The target is a DUF7079 domain-containing protein from Pseudomonas.

Target sequence: MTPEQRHNVRALLSESFVDSWVDYAWIARELEPFDLAELKRIFYEEVAPVCYYNIVAPVPPVWTGFEPVSLNEEIEELLEARRRNPLRRHWDRLWAATWIRLWSQECWDAIHQACLAQRQA

Starting minibinder sequence: MTKQEKLEKVVKDFRENNTAWRIGLIILVAVATATLKAKGYSDEKTDEIVDALSQGFKALFLQVIAEFRKAYAEIAKLPN

Folding the sequences together gives this model.
Amino acid sequence: MTPEQRHNVRALLSESFVDSWVDYAWIARELEPFDLAELKRIFYEEVAPVCYYNIVAPVPPVWTGFEPVSLNEEIEELLEARRRNPLRRHWDRLWAATWIRLWSQECWDAIHQACLAQRQA
Amino acid sequence: MTKQEKLEKVVKDFRENNTAWRIGLIILVAVATATLKAKGYSDEKTDEIVDALSQGFKALFLQVIAEFRKAYAEIAKLPN
Repeated sequence: MTPEQRHNVRALLSESFVDSWVDYAWIARELEPFDLAELKRIFYEEVAPVCYYNIVAPVPPVWTGFEPVSLNEEIEELLEARRRNPLRRHWDRLWAATWIRLWSQECWDAIHQACLAQRQA
Repeated sequence: MTKQEKLEKVVKDFRENNTAWRIGLIILVAVATATLKAKGYSDEKTDEIVDALSQGFKALFLQVIAEFRKAYAEIAKLPN
């Protein structure tokens, strides 16, 4: 996966966190070239940590989606912090497997099911 | 305190509360997993039970989120 493809994948996955109708079939078509296990890792380790806030925050949620440039800048900052601190990196993996998964699992399940349906057709 | 300072305090208190709940979930999952495996449960059954406990934990925290949202909304109604 190229850096440009990864940035687009992040934006596609972030669509599942908006508080409006989501075209999962379109998302799944755009994600067709990519390995599902890798997509799941990107979802829980990169996208959801930034985007799950829209689900749980005490303030009004984001209505129109996540702006791709700002989203990718925030994710790159997160990844850089993990590279600089191995303890942060291991803690973030536990975090993704527990708290992040708990709040974002429905979003991933919708994407995953749409991808399975797309790949069977 | 000003209206803005009250709103900021609600967000700050939520973030501190959220951290405690985040750590609490990690501990719950770790202790429950270790306990169930020590009692001889299979990996599959252990995961099933831990998932159920995690969903109960989420339900409790949804009540906490609702309380913070209510507090935020009540302060937002105040005159400046």

All structures and effects on binding described here are predicted by computation rather than measured.

## Mutant 1: F61H

F61H is predicted to be deleterious, so the starting design remains the incumbent. Phe61, on binder helix 2, rests against target Trp99 and Trp103, whereas the histidine mutant cannot be placed reliably. A smaller, more polar ring probably suits these tryptophans less well.

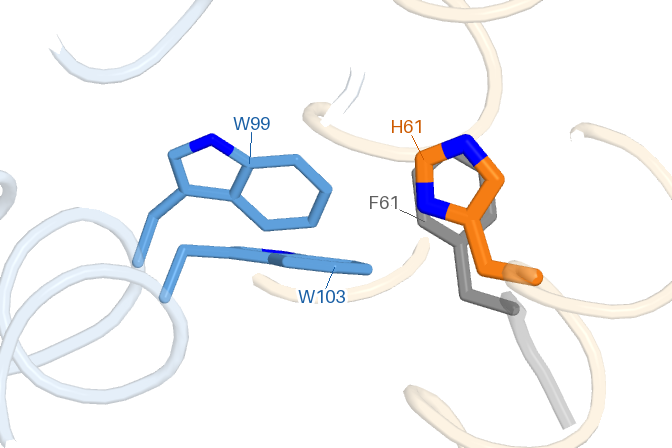
F61H, with the old side chain in gray, the new one in orange, and target Trp99 and Trp103 in blue. Throughout, dashed lines are the polar contacts of just the one model drawn; the text counts only contacts that most of the models share.

## Mutant 2: I23E

I23E, on binder helix 1, is predicted to be beneficial and is carried forward. Ile23 only grazes target Trp91, and the glutamate finds no consistent partner, so its own contacts do not explain the gain. Elsewhere, binder Phe14 picks up target Tyr53 and Ala57, and binder Asn18 hydrogen-bonds to target Tyr52.

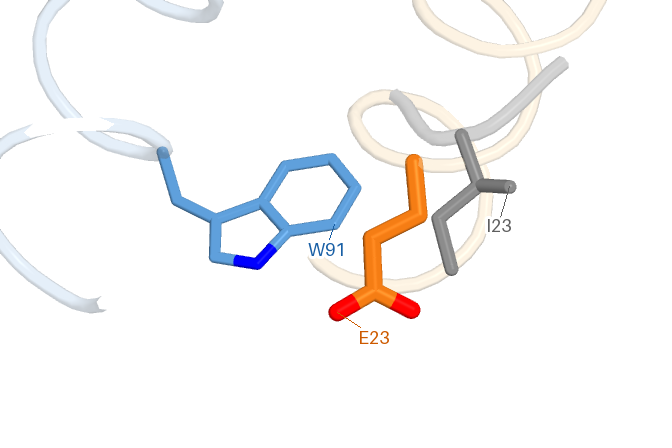
I23E beside target Trp91.

## Mutant 3: N18L, I26L, I65Y

Together, N18L, I26L and I65Y are predicted to be strongly deleterious and are dropped. In the incumbent, Asn18 hydrogen-bonds to target Tyr52, Ile26 meets target Trp91, Leu94 and Trp95, and Ile65 meets target Val56 and Trp103. The mutant has no dependable binding mode. Leucine cannot supply that hydrogen bond and tyrosine adds bulk, but the effects cannot be separated.

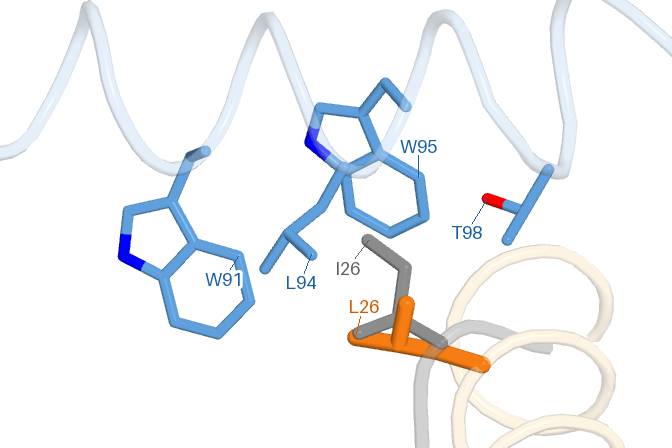
I26L with target Trp91, Leu94, Trp95 and Thr98.

## Mutant 4: R22K, Q55M, F57L

The combination of R22K, Q55M and F57L is predicted to be deleterious, and the incumbent stands. Beforehand, binder Arg22 lies against target Trp95 and Trp99, while on helix 2 Gln55 brushes target Leu102 and Phe57 contacts target Trp99. The mutant's placement is uncertain, and no single mutation can be blamed.

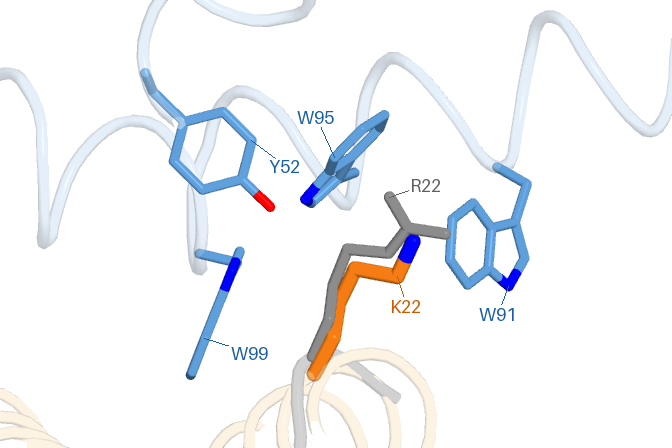
R22K with target Tyr52, Trp91, Trp95 and Trp99.

## Mutant 5: R15V

R15V is predicted to be deleterious and is not kept. Arg15, on binder helix 1, leans on target Tyr53, whereas valine makes no lasting contact, probably because it is too short to reach the ring. Binder Tyr72 also loses target Pro60.

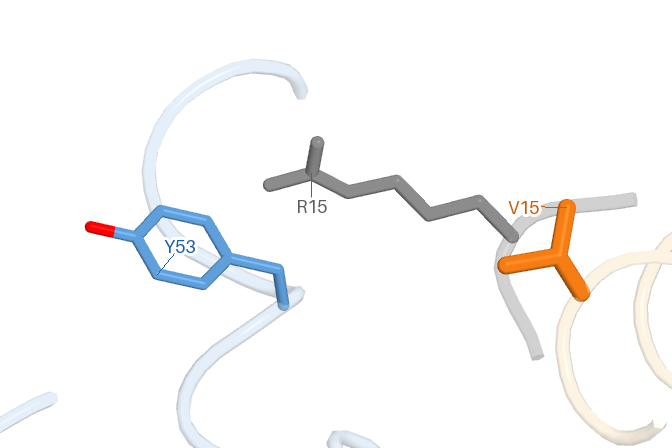
R15V beside target Tyr53.

## Mutant 6: V10Y

For V10Y, the predicted effect is strongly deleterious, leaving the incumbent unchanged. Val10, on binder helix 1, touches target Pro58, and with tyrosine no well-defined complex emerges. The large ring may not fit beside this target loop.

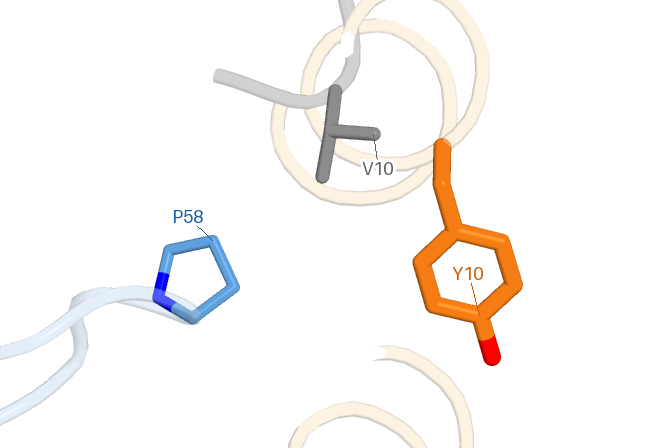
V10Y beside target Pro58.

## Mutant 7: R22G

R22G is predicted to be strongly beneficial and joins I23E in the incumbent. Arginine lies against target Trp95 and Trp99, which glycine scarcely reaches. Binder Ile26 gains target Thr98 and binder Phe68 gains target Ala57 and Val59, although binder Phe14 and Val29 lose contacts. Glycine usually destabilizes a helix, but removing the side chain here may let helix 1 settle better against the tryptophans.

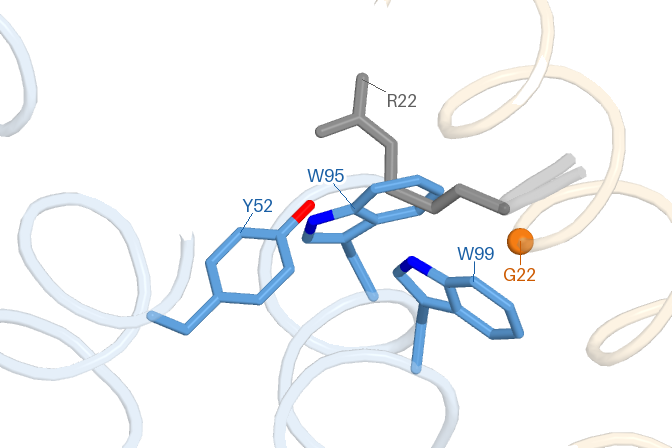
R22G with target Tyr52, Trp95 and Trp99.

## Mutant 8: G22F

G22F is predicted to be strongly deleterious, so the binder keeps Gly22. Phenylalanine engages target Trp91, Trp95 and Trp99 where glycine makes only glancing contact. However, binder Ile26, Phe57 and Phe68 lose target Trp95, Trp99 and Ala57, respectively. Despite some gains elsewhere, the ring appears to act as a wedge that disturbs the surrounding fit.

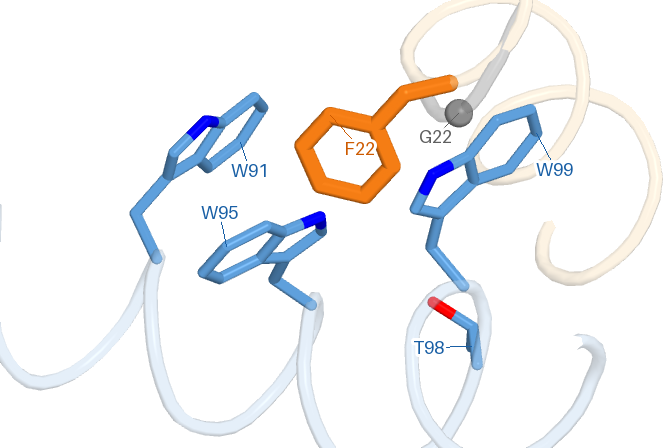
G22F with target Trp91, Trp95, Thr98 and Trp99.

## Mutant 9: F14M, I26V, K58L

F14M, I26V and K58L are jointly predicted to be strongly deleterious, and none is retained. The incumbent's Phe14 contacts target Val56 and Ala57, its Ile26 contacts target Trp91, Leu94, Trp95 and Thr98, and its Lys58 contacts target Leu102 and Trp103. The mutant cannot be positioned with confidence, and this result alone does not identify the cause.

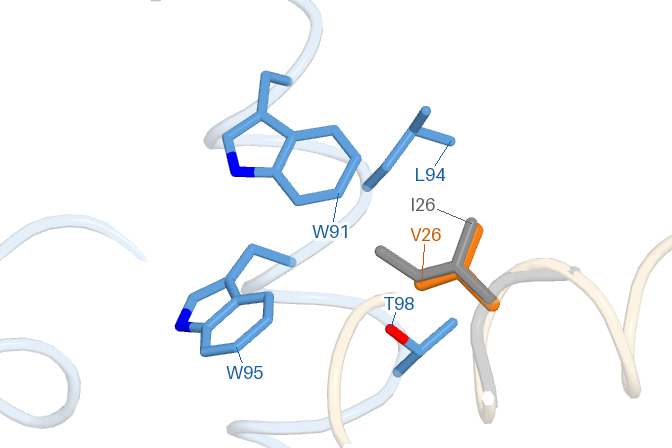
I26V, overlaid on the earlier design's pose, with target Trp91, Leu94, Trp95 and Thr98.

## Mutant 10: K58L

K58L alone is predicted to be strongly deleterious and is discarded. Lys58, on binder helix 2, runs along target Leu102 and Trp103, and leucine leaves no reliable complex. The site may need a long, flexible chain with a charged tip. This mutation could account for the preceding result, though that does not show F14M and I26V to be harmless.

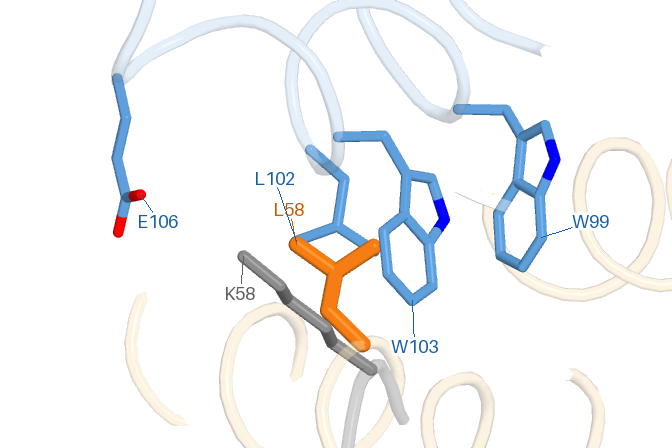
K58L, overlaid on the earlier design's pose, with target Trp99, Leu102, Trp103 and Glu106.

## Mutant 11: G22L

A strongly deleterious effect is predicted for G22L, and glycine stays. Binder Gly22 only skims target Trp95 and Trp99, and the leucine mutant has no clear placement. Since arginine, phenylalanine and leucine all fare much worse than glycine, size seems the likely problem.

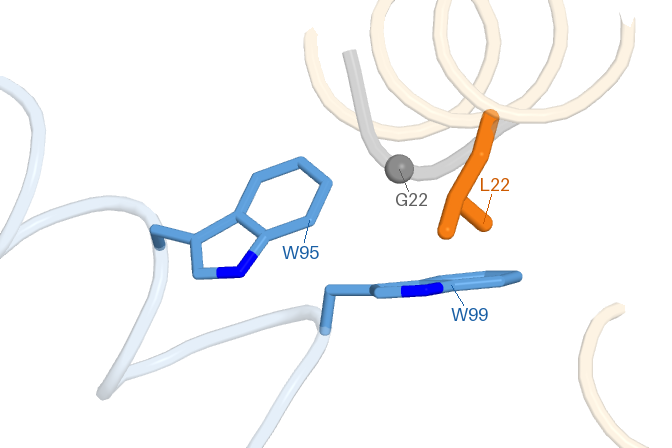
G22L, overlaid on the earlier design's pose, with target Trp95 and Trp99.

## Mutant 12: F61W

F61W is predicted to be deleterious, and the incumbent keeps Phe61. Either ring contacts target Trp99 and Trp103. Binder Phe14 and Asn18 gain contacts, but binder Phe68 loses target Ala57 and Val59, suggesting that the larger ring shifts the fit. Phenylalanine may offer a better balance of size and hydrophobicity than either tryptophan or histidine.

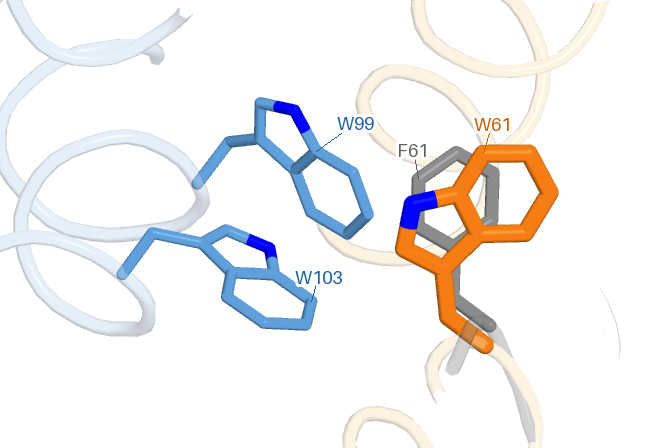
F61W with target Trp99 and Trp103.

## Mutant 13: F14H

F14H is predicted to be beneficial and enters the incumbent. Like phenylalanine, histidine on binder helix 1 sits against target Val56 and Ala57, but it also reaches Tyr53 and Pro58 and hydrogen-bonds to Tyr53 and the Val56 backbone. Binder Arg69 gains hydrogen bonds to the target backbone at Ile55 and Ala57, while binder Phe68 loses target Ala57 and Val59. A polar ring plausibly suits the backbone groups left available where the target helix gives way to a loop.

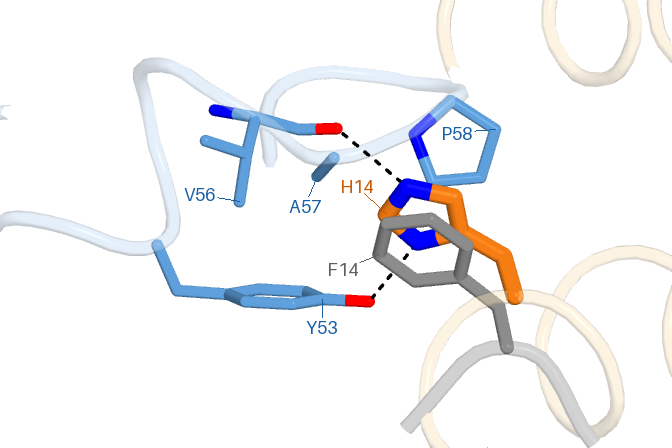
F14H with target Tyr53, Val56, Ala57 and Pro58.

## Mutant 14: E23I, L62K, F68S

As a set, E23I, L62K and F68S are predicted to be beneficial, and all are carried forward, reversing the earlier I23E. Before and after, binder position 23 contacts target Trp91, position 62 contacts target Trp103, and position 68 just brushes target Pro58. These unchanged contacts do not explain the gain, and no one mutation can be credited.

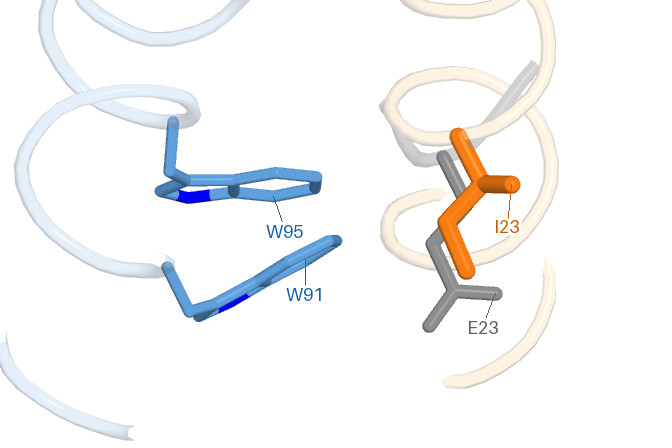
E23I with target Trp91 and Trp95.

## Mutant 15: L25V

L25V is predicted to be neutral and is not adopted. Leu25, on binder helix 1, spans target Thr98, Trp99 and Leu102. The shorter valine keeps only Trp99, which binder Phe57 no longer touches. The lost contacts apparently matter little here.

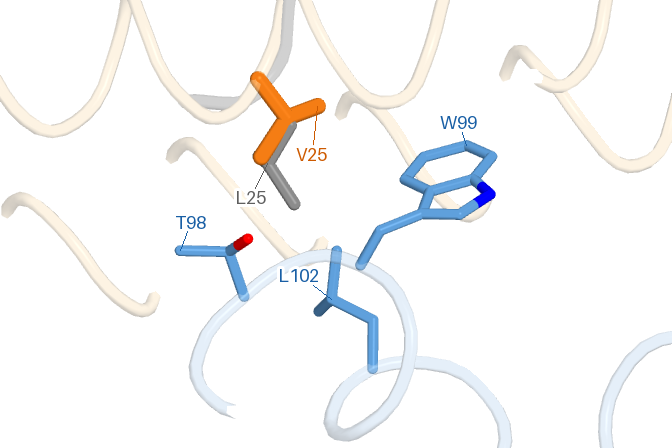
L25V with target Thr98, Trp99 and Leu102.

## Mutant 16: K58R

The prediction for K58R is neutral, so the incumbent retains Lys58. Both side chains lie along target Leu102 and Trp103. Arginine exchanges lysine's hydrogen bond to the Leu102 backbone for a salt bridge with target Glu106, consistent with a site that accepts either long, positively charged residue.

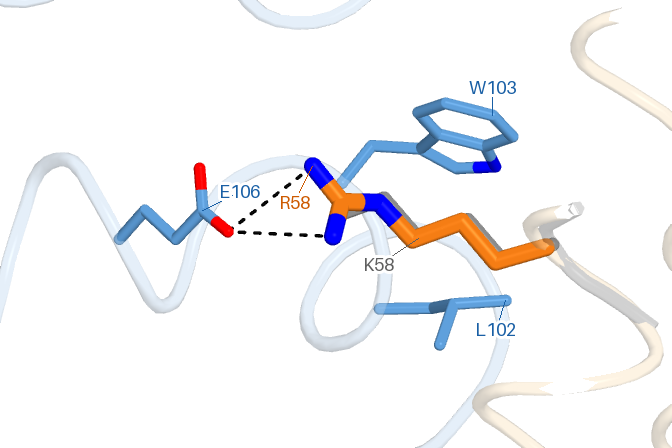
K58R with target Leu102, Trp103 and Glu106.

## Final design and target preferences

Mutant 14 is the best design overall, differing from the start by F14H, R22G, L62K and F68S. It is predicted to bind far better than the start, and its interface is modelled with confidence.

Final sequence: MTKQEKLEKVVKDHRENNTAWGIGLIILVAVATATLKAKGYSDEKTDEIVDALSQGFKALFKQVIAESRKAYAEIAKLPN

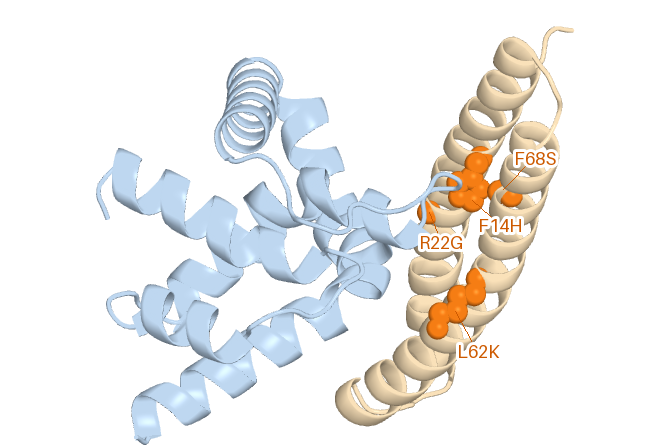
The final complex, with the target in pale blue, the binder in pale orange, and side chains that differ from the start as orange spheres.

The predictions favor a binder that covers the target's tryptophan-rich helix, from Trp91 to Trp103, with hydrophobic side chains: Trp21, Ile23, Leu25 and Ile26 from binder helix 1, and Phe57, Phe61 and Ile65 from helix 2. On this face of the binder they favor glycine at 22, phenylalanine at 61, and lysine or arginine at 58, while position 25 tolerates valine.

Along target Tyr52 to Val59, the favored design combines packing with hydrogen bonds. Binder His14 and Arg69 bond to the target backbone, binder Asn18 bonds to target Tyr52 and Trp99, and binder Arg15 and Tyr72 rest on target Tyr53 and Val59, respectively.

The predictions argue most strongly against a bulky side chain at binder position 22, tyrosine at 10 and leucine at 58, and also disfavor valine at 15 and histidine or tryptophan at 61.